Side-chain swaps in a nanobody against a YCII-related protein

The target was a YCII-related domain-containing protein from Devosiaceae: MKFLTMVKTLNPEVARQPPQALMQAIVQLGMEAGARMTETGGMSLAGTVSTRQGQLLTDGPFAEAKEMVGGYAIYELDSDAEIVRWTERFVELHRKHWPEWDGEVTILHLQQFNMAG

The starting binder was this nanobody, numbered sequentially along its chain: QGQLVESGGGLVQPGGSLRLSCADAGSTASFSGKAWYRQAPGKERELVARIDEDGSTGYADFVKGRFTISRDNAKSTLYLQMNSLKPEDTAMYYCARLDASGYSLRLYWGQGTRVTVSA

Computed backbone of the complex, before any changes:
């Protein structure tokens, strides 16, 4: 099963820079995940395109550094329980090393469908 | 990227020793973790040992004190000293580096070196 996780800081005006102890712990956790974490990186907001009451609304594009919003990872795991457990461990490291951080990790199933044609 | 190069694998008798080396050109990331993994035929790649930026180490339960991870930062080289080898240690051994810059992580793999433990 393939999952996408996305971490977001909810209080960036307070929690600006992750402590070094947190970064060490996150690297340790990532090494433990190993090949099960197939992709990871940072995210920045490039823009939005939406429709509201029939109107097309475009905001952006933005320079990458302008709207850094967090990070992501893609995991290959056997169950929902596994990704929840990995994500709880990730968030618990924040509680331990960075208690002023308010944040969340969104967990999404990445469902593959056949595009053959 | 092809900057992680393992060496030191080979054929050894049970109870023997090997020292694996990994040449690593280094990283510009804020933090790096380094590790050895192994993969036996038909099995998933599994963590053997890790060493963090501050020098703290961790080992898989199956190691049971037989292996020691170390590094020489001046030579940009990671080591795995493997003692009291058993037939079940037969695998391809990979070094890896996990770079972190904030929440941006990147995992790099070496090509692997083969260890065969047989009578």
């Amino acid at each position: 099963m393939k999952f996408l996780t996305m971490v977001k800081t909810l209080n960036p005006e307070v929690a600006r820079q992750p402590p070094q102890a947190l970064m060490q712990a996150i690297v340790q956790l990532g090494m433990e995940a190993g090949a099960r974490m197939t992709e990871t990186g940072g995210m920045s907001l490039a823009g939005t395109v939406s429709t509201r009451q029939g109107q097309l609304l475009t905001d952006g594009p933005f320079a990458e550094a302008k709207e850094m919003v967090g990070g992501y990872a893609i995991y290959e795991l056997d169950s929902d329980a596994e990704i929840v457990r990995w994500t709880e461990r990730f968030v618990e490291l924040h509680r331990k090393h960075w208690p002023e951080w308010d944040g969340e990790v969104t967990i999404l199933h990445l469902q593959q469908f056949n595009m053959a044609g | 990227q092809g900057q992680l190069v393992e060496s030191g694998g080979g054929l050894v008798q049970p109870g023997g020793s090997l020292r694996l080396s990994c040449a690593d050109a280094g990283s510009t990331a804020s933090f790096s973790g380094k590790a050895w993994y192994r993969q036996a035929p038909g099995k998933e790649r599994e963590l053997v040992a890790r060493i963090d930026e501050d020098g703290s180490t961790g080992y898989a339960d199956f190691v049971k004190g037989r292996f020691t991870i170390s590094r020489d930062n001046a030579k940009s080289t990671l080591y795995l000293q493997m003692n009291s080898l058993k037939p079940e240690d037969t695998a391809m051994y990979y070094c890896a580096r996990l770079d972190a810059s904030g929440y941006s992580l990147r995992l790099y793999w070496g090509q692997g070196t083969r260890v065969t433990v047989s009578a």

All structures and outcomes described here were computed, and none was tested by experiment.

Round 1 changed the binder's arginine 106 to histidine, and the prediction was that engagement with the target would be impaired. Arg106, in CDR3, had only grazed target Thr40, yet with histidine the binder could not be placed reliably. So slight a contact did not explain the loss. The starting design remained the reference, the best design so far.

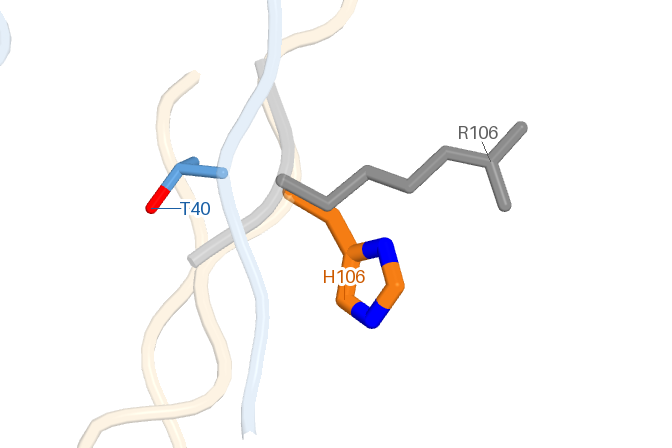
Arginine 106 to histidine near target Thr40, with the old side chain gray, the new one orange and the target blue. These views use one predicted model apiece and draw its polar contacts as dashes; the text counts only contacts that most of the models share.

Round 2 took arginine 50 to serine, and the bottom line was predicted binding about unaffected. In CDR2, Arg50 had rested against target Gln28. Serine hydrogen-bonded to that residue and touched target Met31, apparently a fair exchange. The swap was not kept.

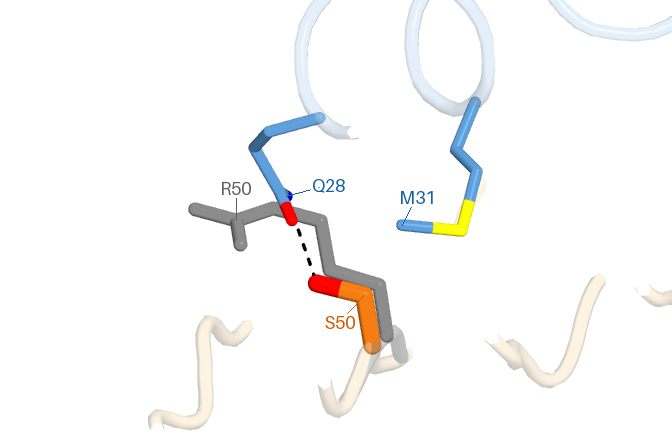
Arginine 50 to serine, with target Gln28 and Met31.

In round 3, the alanine 96 to lysine variant had a far lower predicted affinity than the reference. Ala96, at the base of CDR3, had lain just within reach of target Met31, and the variant gave no dependable complex. A long, charged side chain probably fitted poorly beside that nonpolar residue.

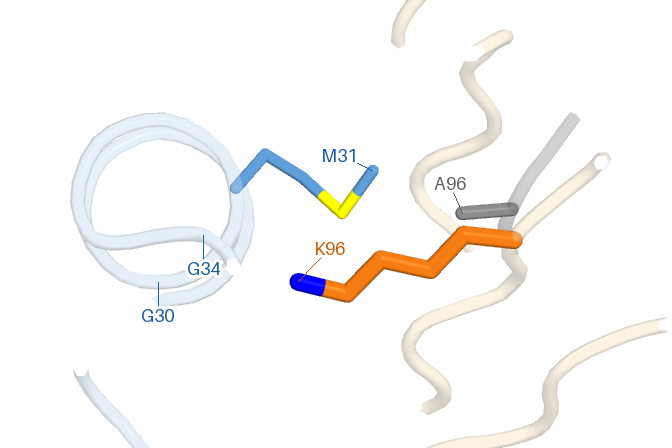
Alanine 96 to lysine, with target Gly30, Met31 and Gly34.

With phenylalanine 31 to leucine and arginine 50 to aspartate in round 4, the modelled binder held the target less firmly. In CDR1, Leu31 kept the ring's contacts with target Met23, Gln24 and Val27. Asp50 hydrogen-bonded to target Gln28, but binder Asp52 lost its own bond there, and binder Ser104 and Leu107 lost their packing against target Gly41 and Gly34, respectively. The two aspartates may have repelled each other, although neither swap was tested alone.

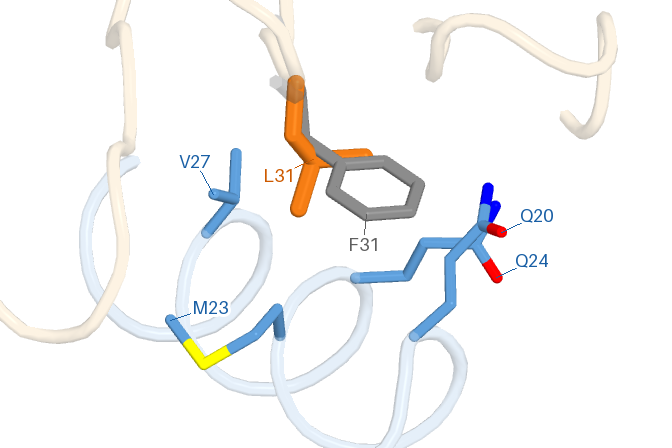
Phenylalanine 31 to leucine, with target Gln20, Met23, Gln24 and Val27.

Round 5 entered serine 30 to glutamate with alanine 100 to leucine, and the computed verdict was an improved binder. In CDR3, Ala100 had scarcely reached target Met23 and Val27, whereas leucine lay against both and against Ile26. In CDR1, Glu30 brushed target Met23, where serine had made no lasting contact. Binder Tyr103 gained contact with target Trp101, and the backbone of binder Leu105 bonded to target Thr40, although binder Ser104 slipped off target Gly41. Fuller coverage of a hydrophobic helix face was a plausible cause, but the credit belonged to the pair. This design became the reference.

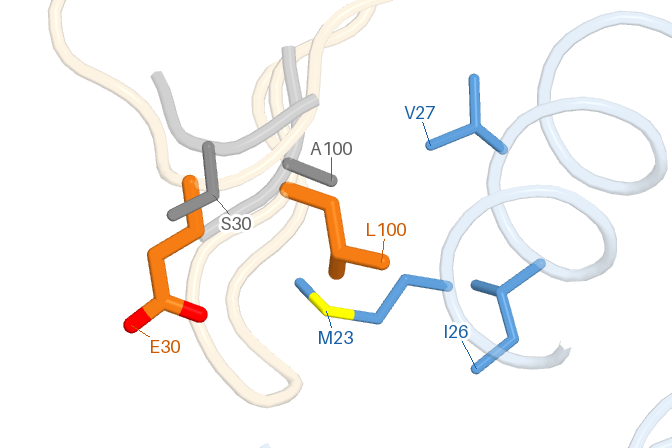
Alanine 100 to leucine and serine 30 to glutamate, with target Met23, Ile26 and Val27.

In round 6, the binding call for glycine 102 to aspartate was a large predicted loss. This CDR3 glycine had no stable partner, and aspartate only skimmed target Met23 and Met68. Next door, binder Tyr103 gained target Pro18 but lost Val7 and Trp101, including its hydrogen bond to the latter. Glycine's backbone freedom may have been needed to seat the tyrosine.

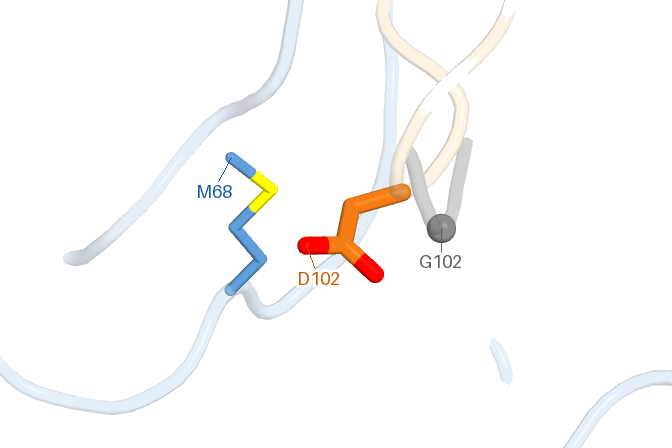
Glycine 102 to aspartate, with target Met68.

Round 7 combined phenylalanine 31 to glutamate with leucine 100 to glycine, and engagement was expected to be severely impaired. Both original side chains had covered target Met23 and Val27, and without them no trustworthy binding arrangement emerged. Trading a ring for a charge while deleting the leucine side chain probably left this nonpolar patch uncovered, though the two effects could not be separated.

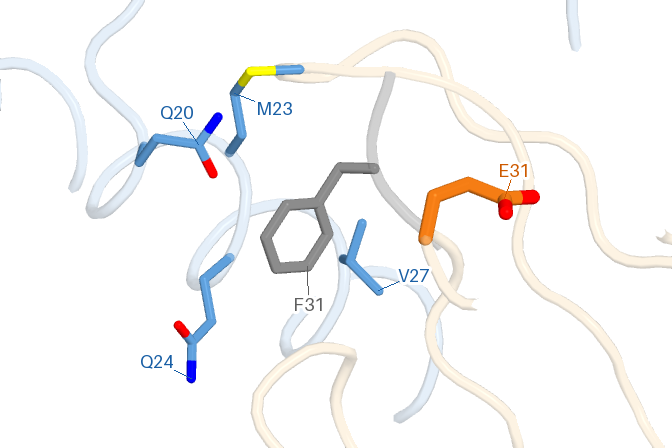
Phenylalanine 31 to glutamate, laid onto the earlier design's pose, with target Gln20, Met23, Gln24 and Val27.

Round 8 changed leucine 100 to alanine and serine 101 to glutamate, which came down to poorer predicted binding. Binder position 101 made no steady contact in either form. Alanine gave up target Ile26 and barely reached Met23 and Val27. The contacts gained with target Trp101 and Thr40 in round 5 disappeared, as did that of binder Phe31 with target Gln24. This reversal supported a role for Leu100, although the added glutamate may also have cost something.

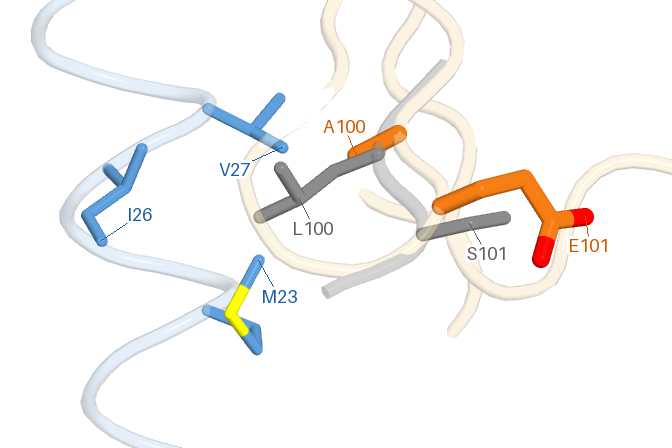
Leucine 100 to alanine and serine 101 to glutamate, with target Met23, Ile26 and Val27.

In round 9, the variant carrying alanine 35 to valine and arginine 50 to glutamine had a computed affinity far below that of the reference. Ala35, in CDR1, had touched target Met31, while Arg50 had met both Gln28 and Met31. The variant found no reliable position. Since serine had been tolerated at position 50 in the starting design, crowding by the branched valine was a reasonable but unproven suspect.

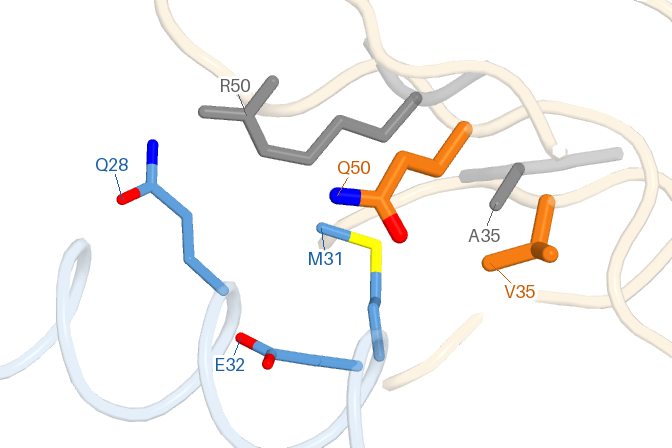
Arginine 50 to glutamine and alanine 35 to valine, with target Gln28, Met31 and Glu32.

With tyrosine 103 to tryptophan in round 10, the binder was predicted to hold the target much less firmly. This CDR3 tyrosine had nestled among target Val7, Phe90, His94 and Trp101, hydrogen-bonding to the last two. Tryptophan lay against target Pro18 and Met68 instead. Binder Leu100 also lost target Ile26, and binder Leu105 its bond to target Thr40. The larger ring, lacking a hydroxyl, seemed unable to occupy the same pocket.

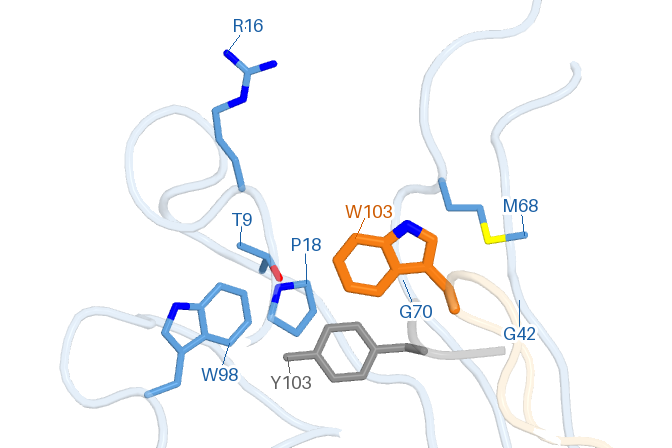
Tyrosine 103 to tryptophan, with target Thr9, Arg16, Pro18, Gly42, Met68, Gly70 and Trp98.

The entry for round 11 was aspartate 54 to glycine, and the predicted verdict was a greatly impaired binder. Asp54, in CDR2, had only brushed target Gln24, and glycine had no steady partner. Elsewhere, contacts formed with target Gln28 and Glu32, while packing against target Gln24 and Ala35 diminished and binder Tyr103 lost its hydrogen bond to target Trp101. The aspartate's own contact could not account for so large an effect.

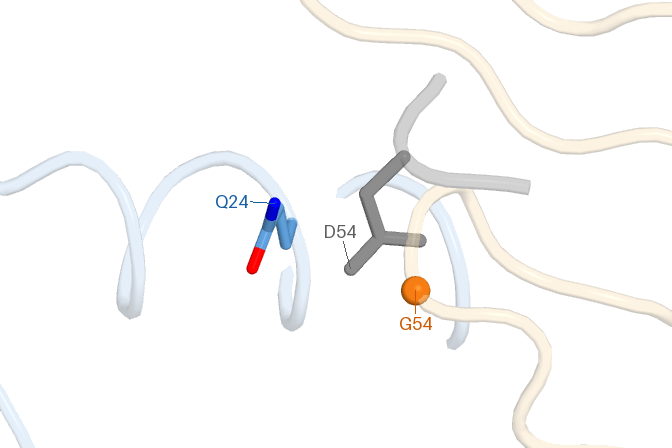
Aspartate 54 to glycine, with target Gln24.

For leucine 98 to isoleucine with leucine 107 to tyrosine in round 12, the computed binding call was a heavy loss. In CDR3, Leu98 had spanned target Val27, Gly30 and Met31, but isoleucine retained only Met31. Tyr107 kept leucine's contact with target Gly34, added Gly30 and Met37, and hydrogen-bonded to the Gly30 backbone. Meanwhile, the packing against target Trp101 and the bond to target Thr40 were lost. Either swap may have displaced the loop, and the added contacts did not compensate.

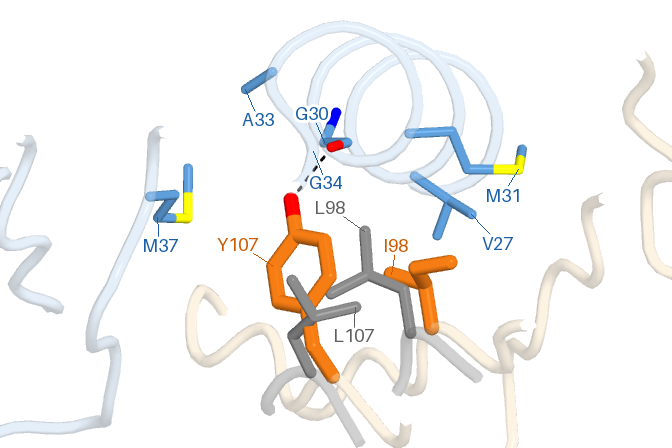
Leucine 107 to tyrosine and leucine 98 to isoleucine, with target Val27, Gly30, Met31, Ala33, Gly34 and Met37.

When the binder took on alanine 35 to phenylalanine and arginine 106 to asparagine in round 13, its predicted engagement was sharply impaired. Binder Ala35 had sat against target Met31, and Arg106 had lightly touched target Thr40. No convincing complex formed with the new pair. The ring may have been too bulky, but changing position 106 alone had already hurt in round 1, so either swap could have been responsible.

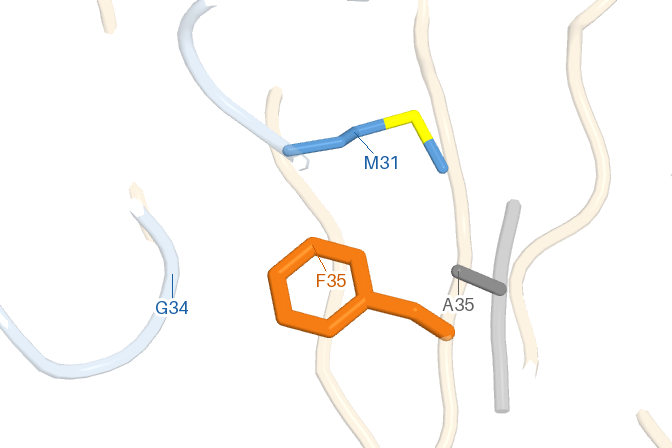
Alanine 35 to phenylalanine, with target Met31 and Gly34.

Round 14 paired arginine 50 to histidine with leucine 105 to histidine, and the upshot was much poorer predicted binding. Arg50 had contacted target Gln28 and Met31, while Leu105, in CDR3, had leaned on target Met37 and bonded through its backbone to Thr40. The variant's placement was uncertain. A polar ring may have suited the Met37 surface less well than leucine, though the pairing left this open.

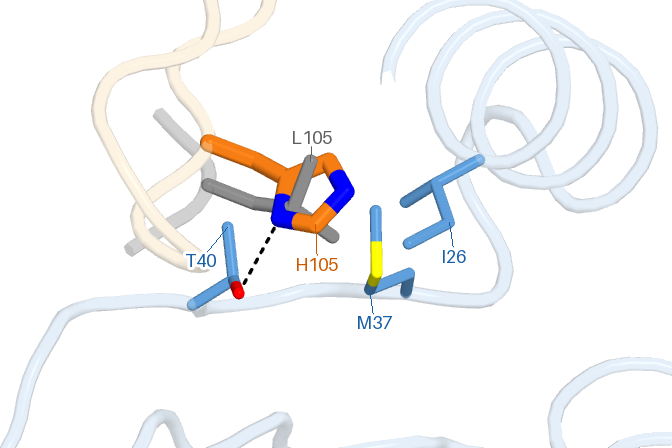
Leucine 105 to histidine, with target Ile26, Met37 and Thr40.

In round 15, the modelled affinity of the aspartate 54 to phenylalanine variant appeared far lower than that of the reference. The ring made fuller contact with target Gln24 than aspartate had, but binder Tyr103 no longer packed against target Trp101, and binder Leu105 lost its bond to target Thr40. Since glycine had also fared badly, aspartate may have contributed indirectly, through its charge or the shape of CDR2.

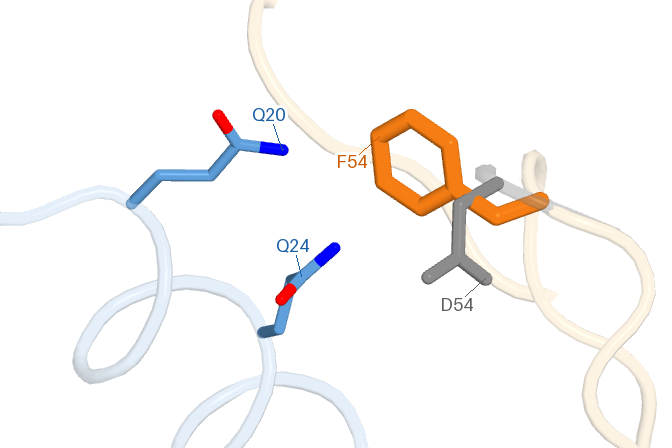
Aspartate 54 to phenylalanine, with target Gln20 and Gln24.

With phenylalanine 31 to tyrosine in round 16, the modelled binder held the target more firmly. Tyrosine preserved the contacts with target Met23, Gln24 and Val27, reached Gln20 and hydrogen-bonded to Gln24. Leu47 of the binder framework also met target Met31. The added hydroxyl seemed to exploit the polar edge of the helix while the ring still covered its nonpolar face. This design became the reference.

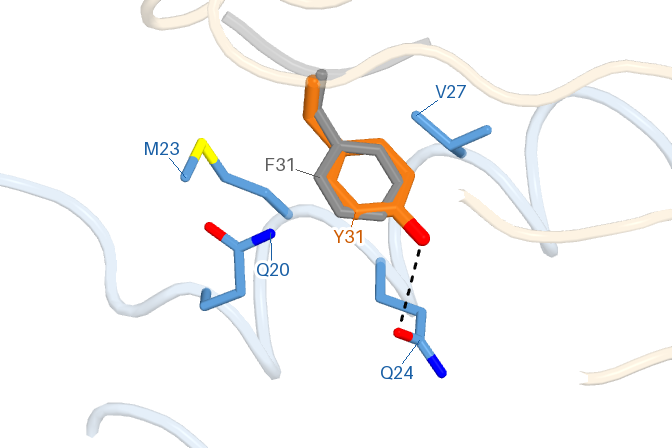
Phenylalanine 31 to tyrosine, with target Gln20, Met23, Gln24 and Val27.

Round 17 entered serine 104 to aspartate, with a predicted verdict of an improved binder. In CDR3, aspartate kept serine's hydrogen bond to the backbone of target Gly42 and settled against Gly41, Gly42 and Met68. Binder Leu105 gained packing against target Thr40 and a backbone-to-backbone hydrogen bond with Gly41, while binder Glu30 closed on target Met23. The swap probably drew the loop into closer pairing with the target strand, and it was carried into the reference.

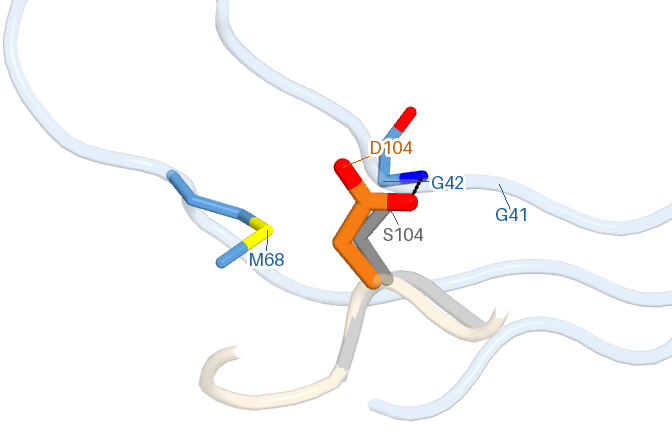
Serine 104 to aspartate, with target Gly41, Gly42 and Met68.

In round 18, the predicted binding call for glycine 33 to glutamate was essentially no change. This CDR1 glycine had made only glancing contact with target Val27 and Met31. Glutamate lay against Val27 and hydrogen-bonded to target Gln28, but binder Asp52 lost its contacts with target Gln24 and Gln28, and binder Tyr31 its bond to Gln24. New interactions apparently just replaced old ones, and the swap was not kept.

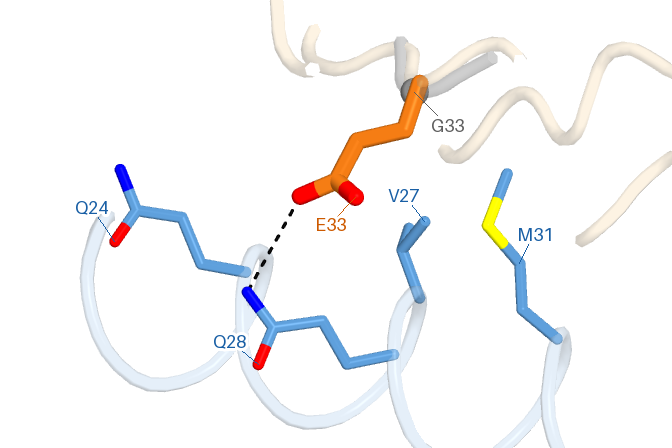
Glycine 33 to glutamate, with target Gln24, Val27, Gln28 and Met31.

The best design was therefore that of round 17, carrying serine 30 to glutamate, phenylalanine 31 to tyrosine, alanine 100 to leucine and serine 104 to aspartate. It was predicted to bind far better than the starting design, with a confidently modelled interface. Its sequence was: QGQLVESGGGLVQPGGSLRLSCADAGSTAEYSGKAWYRQAPGKERELVARIDEDGSTGYADFVKGRFTISRDNAKSTLYLQMNSLKPEDTAMYYCARLDLSGYDLRLYWGQGTRVTVSA

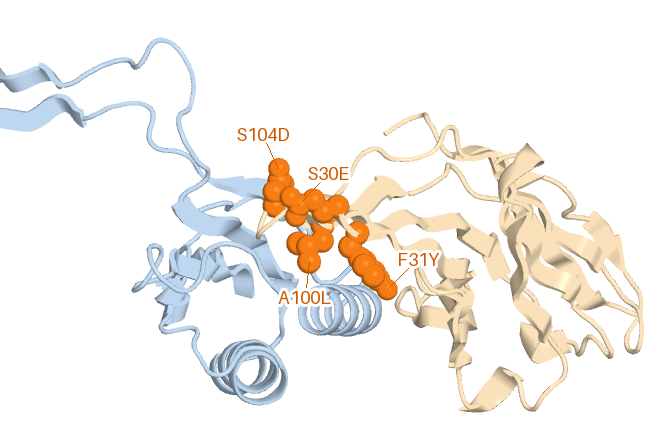
The final complex, with the target pale blue, the binder pale orange and the side chains that differ from the start as orange spheres.

The predictions favored a binder that covered the target helix from Met23 to Met31 with nonpolar side chains and met its glutamines with polar groups. On the binder, this meant leucines at 98 and 100, tyrosine at 31 and aspartate at 52, with Glu30 at the edge. They also favored binder Tyr103 in the pocket by target His94 and Trp101, followed by Asp104 and Leu105 along the target strand from Thr40 to Gly42. In the final model, the binder framework added a hydrogen bond from Tyr37 to the backbone of target Met31 and a salt bridge from Glu44 to target Arg36.

On the evidence of single swaps, the predictions disfavored lysine at binder position 96, aspartate at 102, tryptophan at 103, histidine at 106, and glycine or phenylalanine at 54. Paired swaps argued less certainly against enlarging binder Ala35, removing the ring at 31 or replacing the CDR3 leucines. Overall, they favored additions that left Tyr103 seated and the Leu105 backbone bonded to the target, since new contacts made while either was disturbed repeatedly accompanied poorer predicted binding.